# Minibinder variants against a bacterial C4-type zinc ribbon domain-containing protein

The target is a bacterial C4-type zinc ribbon domain-containing protein.

Target sequence: MNPKIETLRSLEEFDHILRDIENEHYQVAGFKIVKPSSEFIKIAEKGRAKLTKKIDPRILAQYERIMKRYGGRVVVQVIHEFCGGCYVKLPSELAARCRTELVTCPNCGRFLYYVK

Starting minibinder: NSPAERAALAYTTTQEFLAALWIALDRMEKRAEGEERRMLQELKRLTEELGRDISPENFRKVRKKAEEYKRKYPDAYLQYSVEIFLDAAEEAAQ

Folding the sequences together gives this model.
């Protein structure tokens, strides 16, 4: 797997977990969290920064734009030459490039990867 | 900023990262089958126990099981999040 894609996948899951804890008033298996504290947010942002410092700023900006637009599924699998996010058929040359390069879907802008 | 206030903040912050860890483990468990799923269920149980009784021994139990899981499933999808949240919880508790 391309290391850049691995980093983006890790970042997306980190962001989903943080959103899950921030957007819910609930008790999680005995953890009594109503609203994340400022100290939690500060430390979590430092953990996030360890991922984002490895990412080209233009790529990170694209990630943020796609996350804002769709709320998730920013980094998606290519399935039988289809984008796993918007399900549009990809040009065969682009689908082949996903194996070695960091590429995006021309229809939705999501980042694409193959599972070997 | 009294010792009691600092202890309360440390406790709250620890609990928040343990909840984040539990959420990460829950996401992994729902995607897993067989032995992998059972290991993740045990990790969730140990994390819950740690939340009920924050102690060096209970951190050690979670960390030992997390390392066993990492050795067996090194390509698991959420490993980074698990490591970050466990480390953050332990640091906050000190």
């Amino acid at each position: 797997m391309n290391p850049k894609i691995e980093t983006l996948r890790s970042l997306e899951e980190f962001d989903h977990i943080l959103r899950d804890i921030e957007n819910e008033h609930y008790q999680v298996a005995g953890f009594k969290i109503v609203k994340p504290s400022s100290e939690f947010i500060k430390i979590a942002e430092k953990g996030r920064a360890k991922l984002t410092k490895k990412i080209d700023p233009r790529i990170l900006a694209q990630y943020e734009r796609i996350m804002k637009r769709y709320g998730g599924r920013v980094v998606v699998q290519v399935i039988h030459e289809f984008c796993g996010g918007c399900y549009v058929k990809l040009p065969s040359e682009l689908a082949a490039r996903c194996r070695t390069e960091l590429v995006t879907c021309p229809n939705c802008g999501r980042f694409l990867y193959y599972v070997k | 900023n009294s010792p009691a206030e600092r202890a309360a903040l440390a406790y709250t912050t620890t609990q928040e990262f343990l909840a984040a860890l539990w959420i990460a483990l829950d996401r992994m468990e729902k995607r897993a089958e067989g032995e992998e799923r059972r290991m993740l269920q045990e990790l969730k149980r140990l994390t819950e126990e740690l939340g009920r009784d924050i102690s060096p021994e209970n951190f050690r139990k979670v960390r030992k099981k997390a390392e066993e899981y990492k050795r067996k499933y090194p390509d698991a999808y959420l490993q980074y999040s698990v490591e970050i949240f466990l480390d953050a919880a332990e640091e906050a508790a000190q």

Every structure and binding outcome described here is a computational prediction, not a measurement.

## E16H and A88S

Binder Glu16 lies against target Ile33, Pro36 and Phe40 and hydrogen-bonds to Ser37, while binder Ala88 grazes target Ile43. The variant is predicted to strengthen binding and becomes the running best. His16 trades the Ser37 bonds for one to the target's Val34 backbone and reaches Ile21, whereas Ser88 stays peripheral. The more visible change is at position 16, but neither mutation is tested alone.

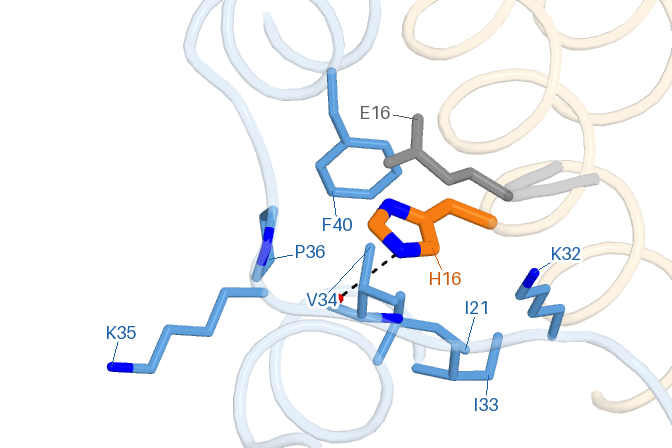
E16H beside target Ile33, Val34 and Phe40, with the old side chain gray, the new one orange and target residues blue. Each close-up shows one of several predicted models, with close polar atoms joined by dashes; some don't hold up in repeat predictions, and the text doesn't count them.

## T13W and Q15F

Binder Thr13 touches target Glu39 and Phe40, and binder Gln15 hydrogen-bonds to the backbone of target Lys32. The result is a large predicted loss, and both mutations are dropped. The binder can no longer be placed reliably, so there are no new contacts to interpret. Tryptophan may be too bulky for the threonine's space, though Phe15 could also contribute.

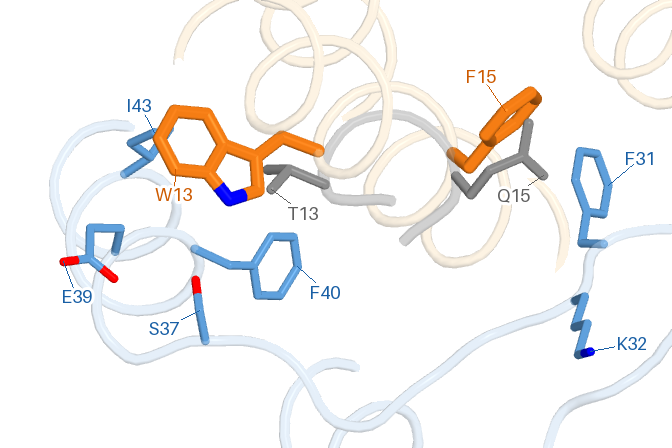
T13W and Q15F near target Lys32, Glu39 and Phe40.

## W22I and A24L

Binder Trp22 covers target Val28, Ala29 and Phe31, and binder Ala24 just reaches target Ile17. This pair is expected to hurt binding and is not kept. Ile22 loses Ala29, and neighboring binder Leu18 loses Phe31, although Leu24 now rests against Ile17. Thinner coverage of Phe31 and crowding at position 24 are both possible causes.

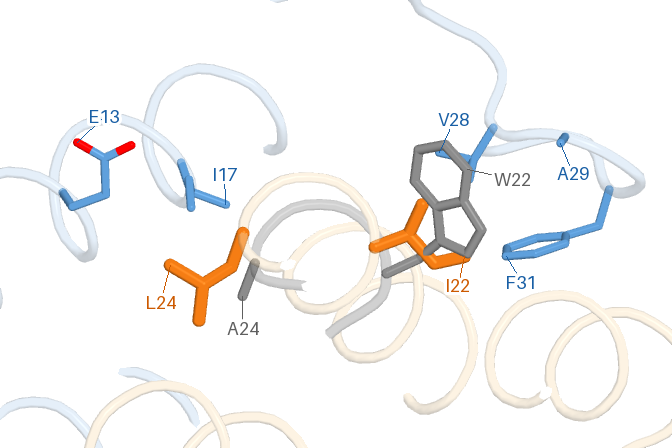
W22I and A24L with target Ile17, Val28, Ala29 and Phe31.

## I84F and E91W

In the binder's last helix, Ile84 contacts target Phe14, Gly47, Lys50 and Leu51. Binder Glu91 touches target Ile43 and forms a salt bridge with Lys46. The mutations are predicted to boost binding, and both join the running best. Phe84 now lies among target Phe14, Ile43, Ala44 and Gly47, while Trp91 keeps Ile43 without the salt bridge. Small alanine and glycine residues plausibly leave room for a ring to bury nonpolar surface, though either aromatic could supply the gain.

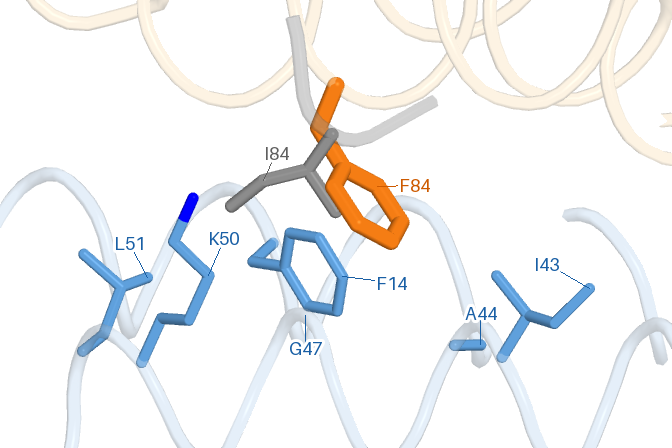
I84F among target Phe14, Ile43, Ala44 and Gly47.

## F17Y and K30T

Binder Phe17 sits against target Phe40 and Ile43, and binder Lys30 brushes target His25. The calculation disfavors the variant, so the running best stands. Tyr17 keeps the ring contacts and hydrogen-bonds to the target backbone at Phe40 and Ala44, but binder Arg27 loses its salt bridge to target Asp20. Accommodating a hydroxyl in this nonpolar spot may cost more than the bonds repay.

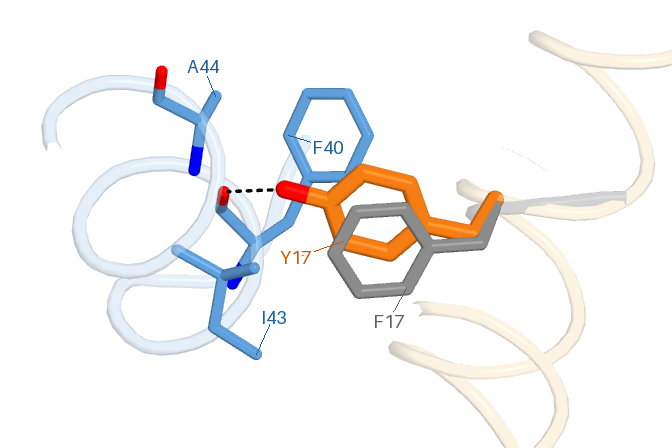
F17Y beside target Phe40, Ile43 and Ala44.

## F17Y and E48A

The same mutation of binder Phe17 now comes with one at Glu48, which skims target Ala29 and Phe31 from the second helix. Binding is predicted to weaken sharply, and neither is kept. Tyr17 makes the same backbone bonds, Ala48 stays marginal, and binder Tyr77 and Leu78 lose target Glu13. Suspicion falls on the tyrosine shared by both variants, but the contacts do not clearly explain the larger loss here.

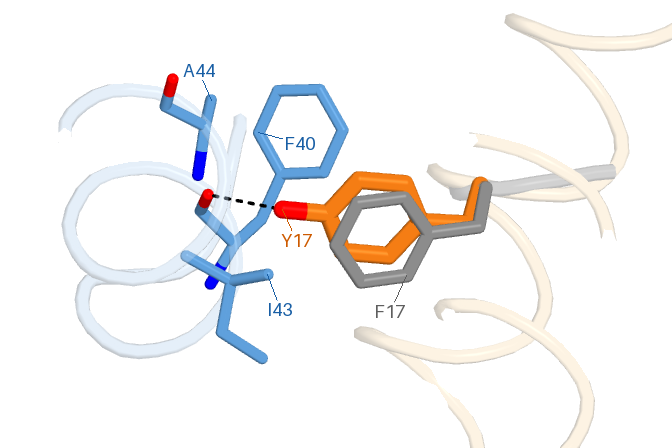
F17Y with target Phe40, Ile43 and Ala44.

## A24V and Y80L

Binder Ala24 now rests on target Ile17. Binder Tyr80 contacts target Phe14, Gly47 and Leu51 and hydrogen-bonds to the Gly47 backbone. A large predicted loss leaves the running best unchanged. Leu80 touches target Ser10 and Leu51 but lacks that bond, and Val24 makes only faint contact. Removing the ring may matter, as may forcing a branched side chain into alanine's place.

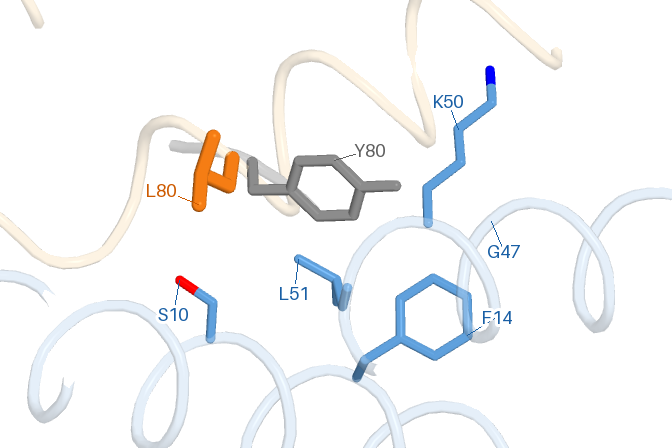
Y80L near target Ser10, Phe14, Gly47 and Leu51.

## R31V and S81E

Binder Arg31 forms a salt bridge with target Glu13, while Ser81, in a binder loop, lightly touches target Ser10, Phe14 and Ile17. Predicted binding is about the same, and the variant is set aside. Val31 leaves the interface, while Glu81 hydrogen-bonds to Ser10 and leans on Phe14. The changes may offset each other, or neither may matter much.

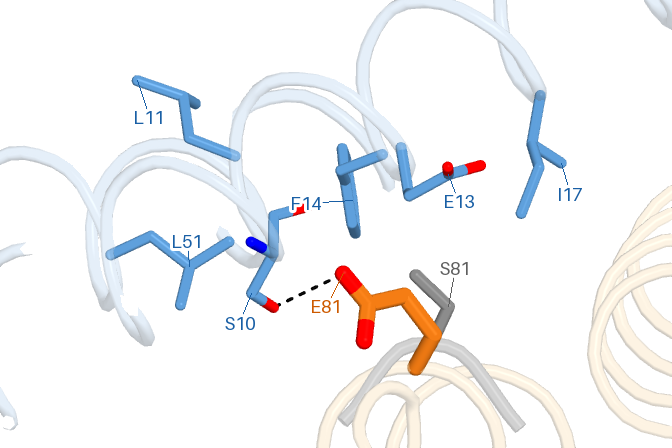
S81E beside target Ser10, Phe14 and Ile17.

## F17L and Y80G

Binder Phe17 contacts target Phe40 and Ile43, and binder Tyr80 spans target Phe14, Gly47 and Leu51. Replacing both rings is predicted to diminish binding, so they stay. Leu17 keeps the same partners, but Gly80 makes no lasting contact. The missing side chain is a likely cause, and glycine may also loosen its helix.

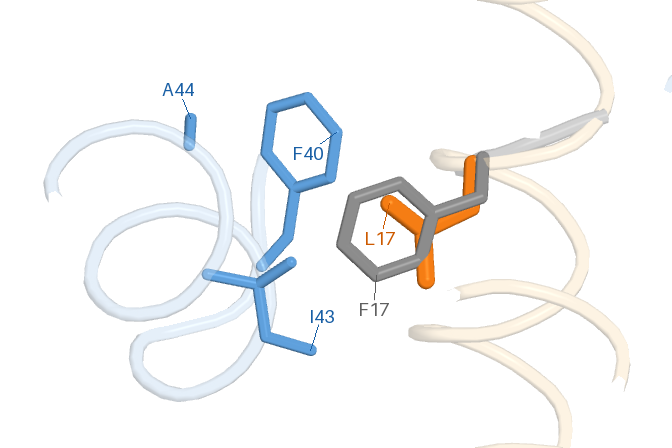
F17L against target Phe40, Ile43 and Ala44.

## T13L and I23R

Binder Thr13 hydrogen-bonds to target Ser37 and touches Glu39. Binder Ile23 nestles among target Ile17, Asp20, Ile21 and Tyr26. The calculation strongly disfavors this variant, which is dropped. No dependable binding arrangement emerges. Arginine probably suits the largely nonpolar site poorly despite the nearby Asp20, although enlarging position 13 is again a possible cause.

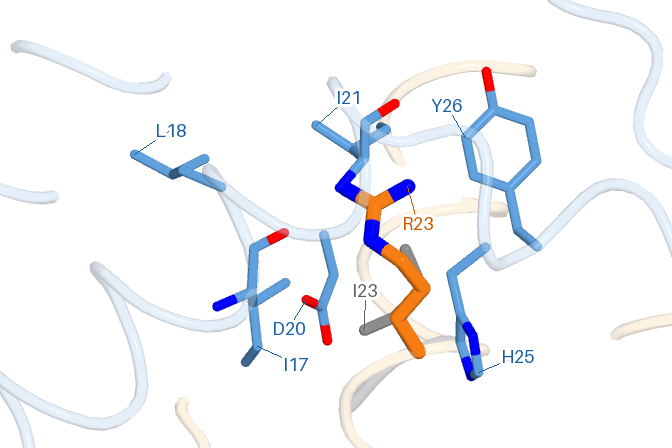
I23R, overlaid on the earlier design's pose, with target Ile17, Asp20, Ile21 and Tyr26.

## Q15M and Y77Q

Binder Gln15 now touches target Ile33, and binder Tyr77 lies along target Arg9 and Glu13. The prediction is essentially unchanged, as is the running best. Met15 contacts target Phe31 instead, and Gln77 adds hydrogen bonds to Arg9 and Glu13. Such bonds may earn little when they replace bonds to water.

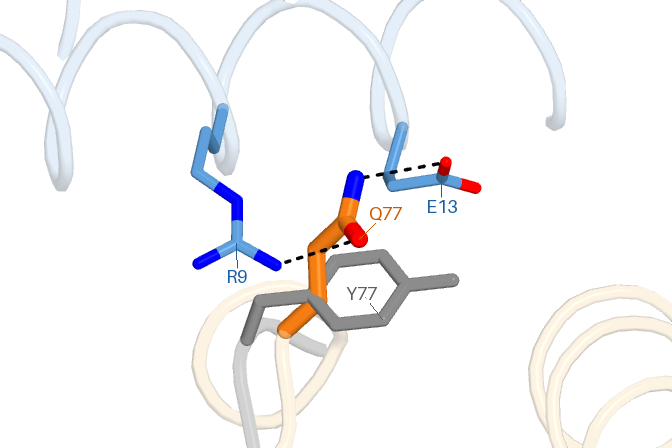
Y77Q with target Arg9 and Glu13.

## F17L and Y80I

Binder Phe17, next to target Phe40 and Ile43, again becomes leucine, while isoleucine replaces the Tyr80 that bonds to target Gly47. The pair is expected to hurt binding and is discarded. Leu17 retains its partners, but Ile80 touches only target Leu51. Every replacement of Tyr80 so far loses target Phe14 and Gly47, suggesting that the ring's reach matters, though each comes with a second mutation.

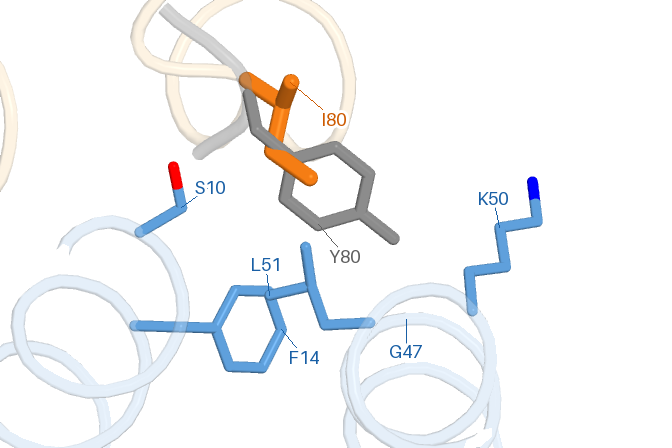
Y80I near target Phe14, Gly47 and Leu51.

## W22I and F85W

Binder Trp22 contacts target Ala29 and Phe31, and binder Phe85 meets target Phe14, Ile17 and Leu18. Computed binding stays roughly level, and neither mutation is adopted. Ile22 exchanges Ala29 for target Val28, and Trp85 exchanges Leu18 for target Phe40. Either Trp85 compensates for the smaller residue at 22, or the earlier loss with W22I owes more to A24L.

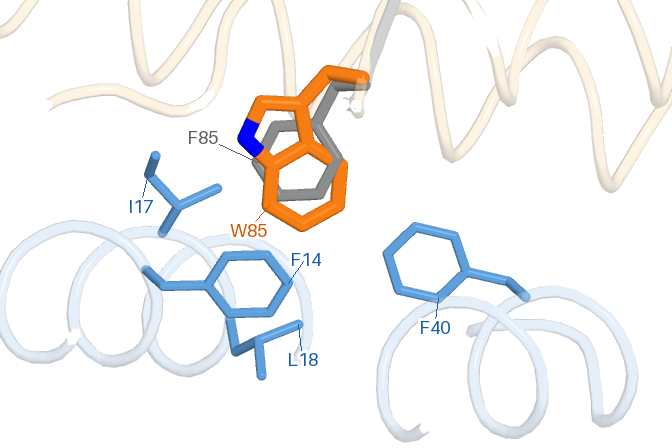
F85W among target Phe14, Ile17, Leu18 and Phe40.

## H16E and L78K

Binder His16 contacts target Ile33, Pro36, Ser37 and Phe40 and now hydrogen-bonds to the Lys35 backbone. Binder Leu78 touches target Glu13. The outcome is a predicted gain, making this the running best. Restored Glu16 bonds to the side chain and backbone of Ser37, while Lys78 only grazes target Ser10. Nearby, binder Gln79, Tyr80 and Ser81 pick up target Arg9, Glu13 and Phe14, respectively, and binder Tyr77 loses its contacts. Since both removing and restoring Glu16 accompany gains, the partner mutations or the altered surroundings may be responsible.

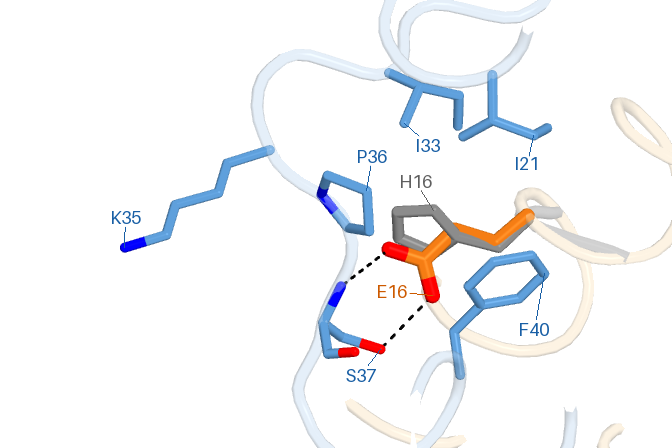
H16E beside target Lys35, Pro36, Ser37 and Phe40.

## T12L and W22F

Binder Thr12 just reaches target Ser37, and binder Trp22 now covers target Tyr26, Ala29 and Phe31. The calculation shows no clear preference, so the running best holds. Leu12 settles against Ser37, and Phe22 keeps the tryptophan's partners. A smaller ring appears sufficient for this patch.

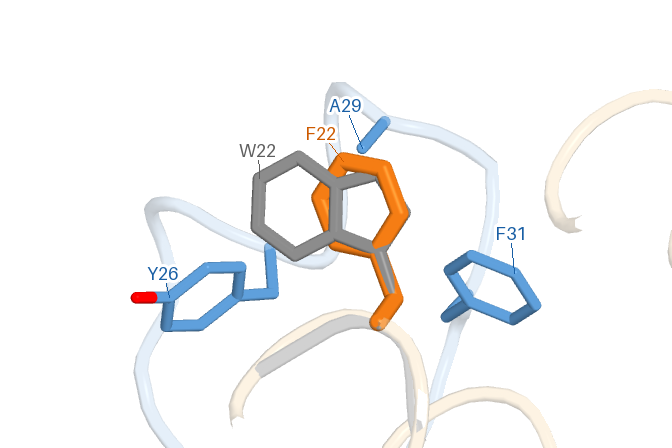
W22F with target Tyr26, Ala29 and Phe31.

## E16N and E48K

Binder Glu16 hydrogen-bonds to target Ser37, and binder Glu48 sits at the fringe of target Ala29 and Phe31. Predicted binding hardly moves, and the variant is not retained. Asn16 preserves the Ser37 bonds while losing target Ile33, and Lys48 remains peripheral. Neither position seems to need a negative charge.

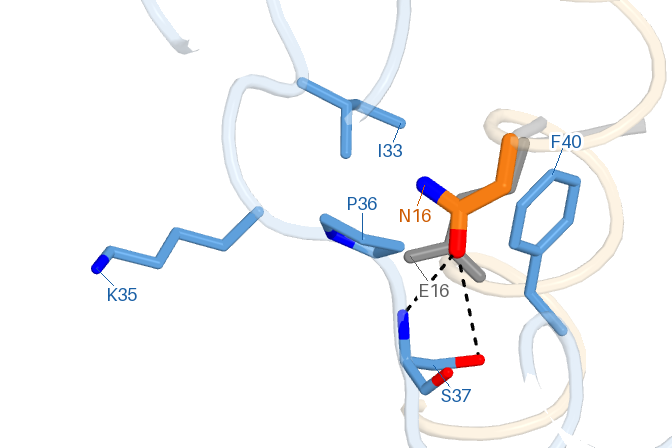
E16N near target Ile33, Pro36, Ser37 and Phe40.

## L18Q and R27E

Binder Leu18 rests on target Phe31, while binder Arg27 forms a salt bridge with target Glu13 and touches His16. The mutations are predicted to weaken binding greatly and are rejected. The binder's placement becomes uncertain. Glu27 would plausibly repel target Glu13 and Asp20, and Gln18 would make a nonpolar contact polar, but the effects cannot be separated.

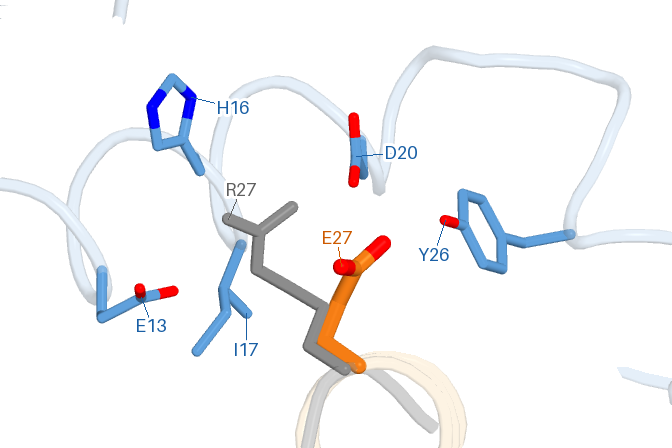
R27E, overlaid on the earlier design's pose, with target Glu13, His16 and Asp20.

## Q15R and D26E

Binder Gln15 now only brushes target Phe31 and Ile33, and binder Asp26 has no persistent partner. No appreciable change in binding is predicted, and the running best stays. Arg15 remains marginal and Glu26 just reaches target Tyr26, consistent with tolerant positions at the rim.

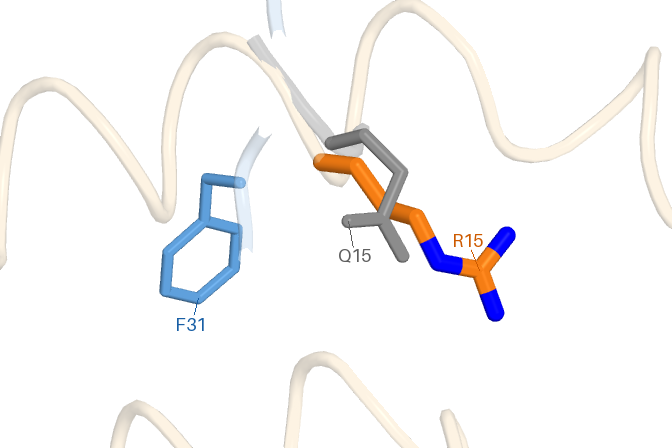
Q15R beside target Phe31.

## The overall best design

The best design is the variant made by H16E and L78K. It differs from the start by L78K, I84F, A88S and E91W, with position 16 back at glutamate. The calculation favors it by a wide margin over the start and models its interface confidently.

Final sequence: NSPAERAALAYTTTQEFLAALWIALDRMEKRAEGEERRMLQELKRLTEELGRDISPENFRKVRKKAEEYKRKYPDAYKQYSVEFFLDSAEWAAQ

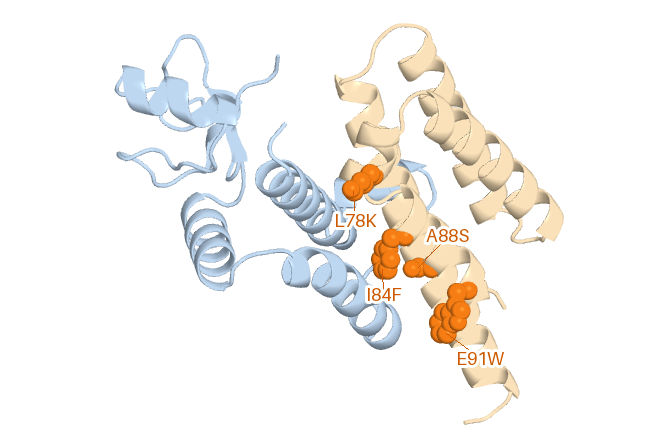
The final complex, with the target pale blue, the binder pale orange and side chains that differ from the start as orange spheres.

## What this target wants from a binder

The predictions favor a broad nonpolar face. On the binder's first helix, Phe17 meets target Phe40 and Ile43, and Ile23 meets target Ile17, Ile21 and Tyr26. Binder Leu18 and a hydrophobic residue at 22, such as tryptophan or phenylalanine, cover target Phe31. On the last helix, aromatics at 84, 85 and 91 are favored against the surface around target Phe14, Ile17 and Ile43.

Around this core, the predictions favor binder Arg27 opposite target Glu13, and a hydrogen-bonding side chain at 16 for the target loop that includes Ser37. They also support keeping binder Tyr80. Binder positions 31, 77 and 81 appear more forgiving, and extra hydrogen bonds alone do not ensure a predicted gain.

Disfavored variants carry larger residues at binder position 13 or 24, tyrosine at 17, glutamine at 18, arginine at 23, glutamate at 27 or a nonaromatic residue at 80. These are the changes to avoid, although each warning is inferred from paired mutations.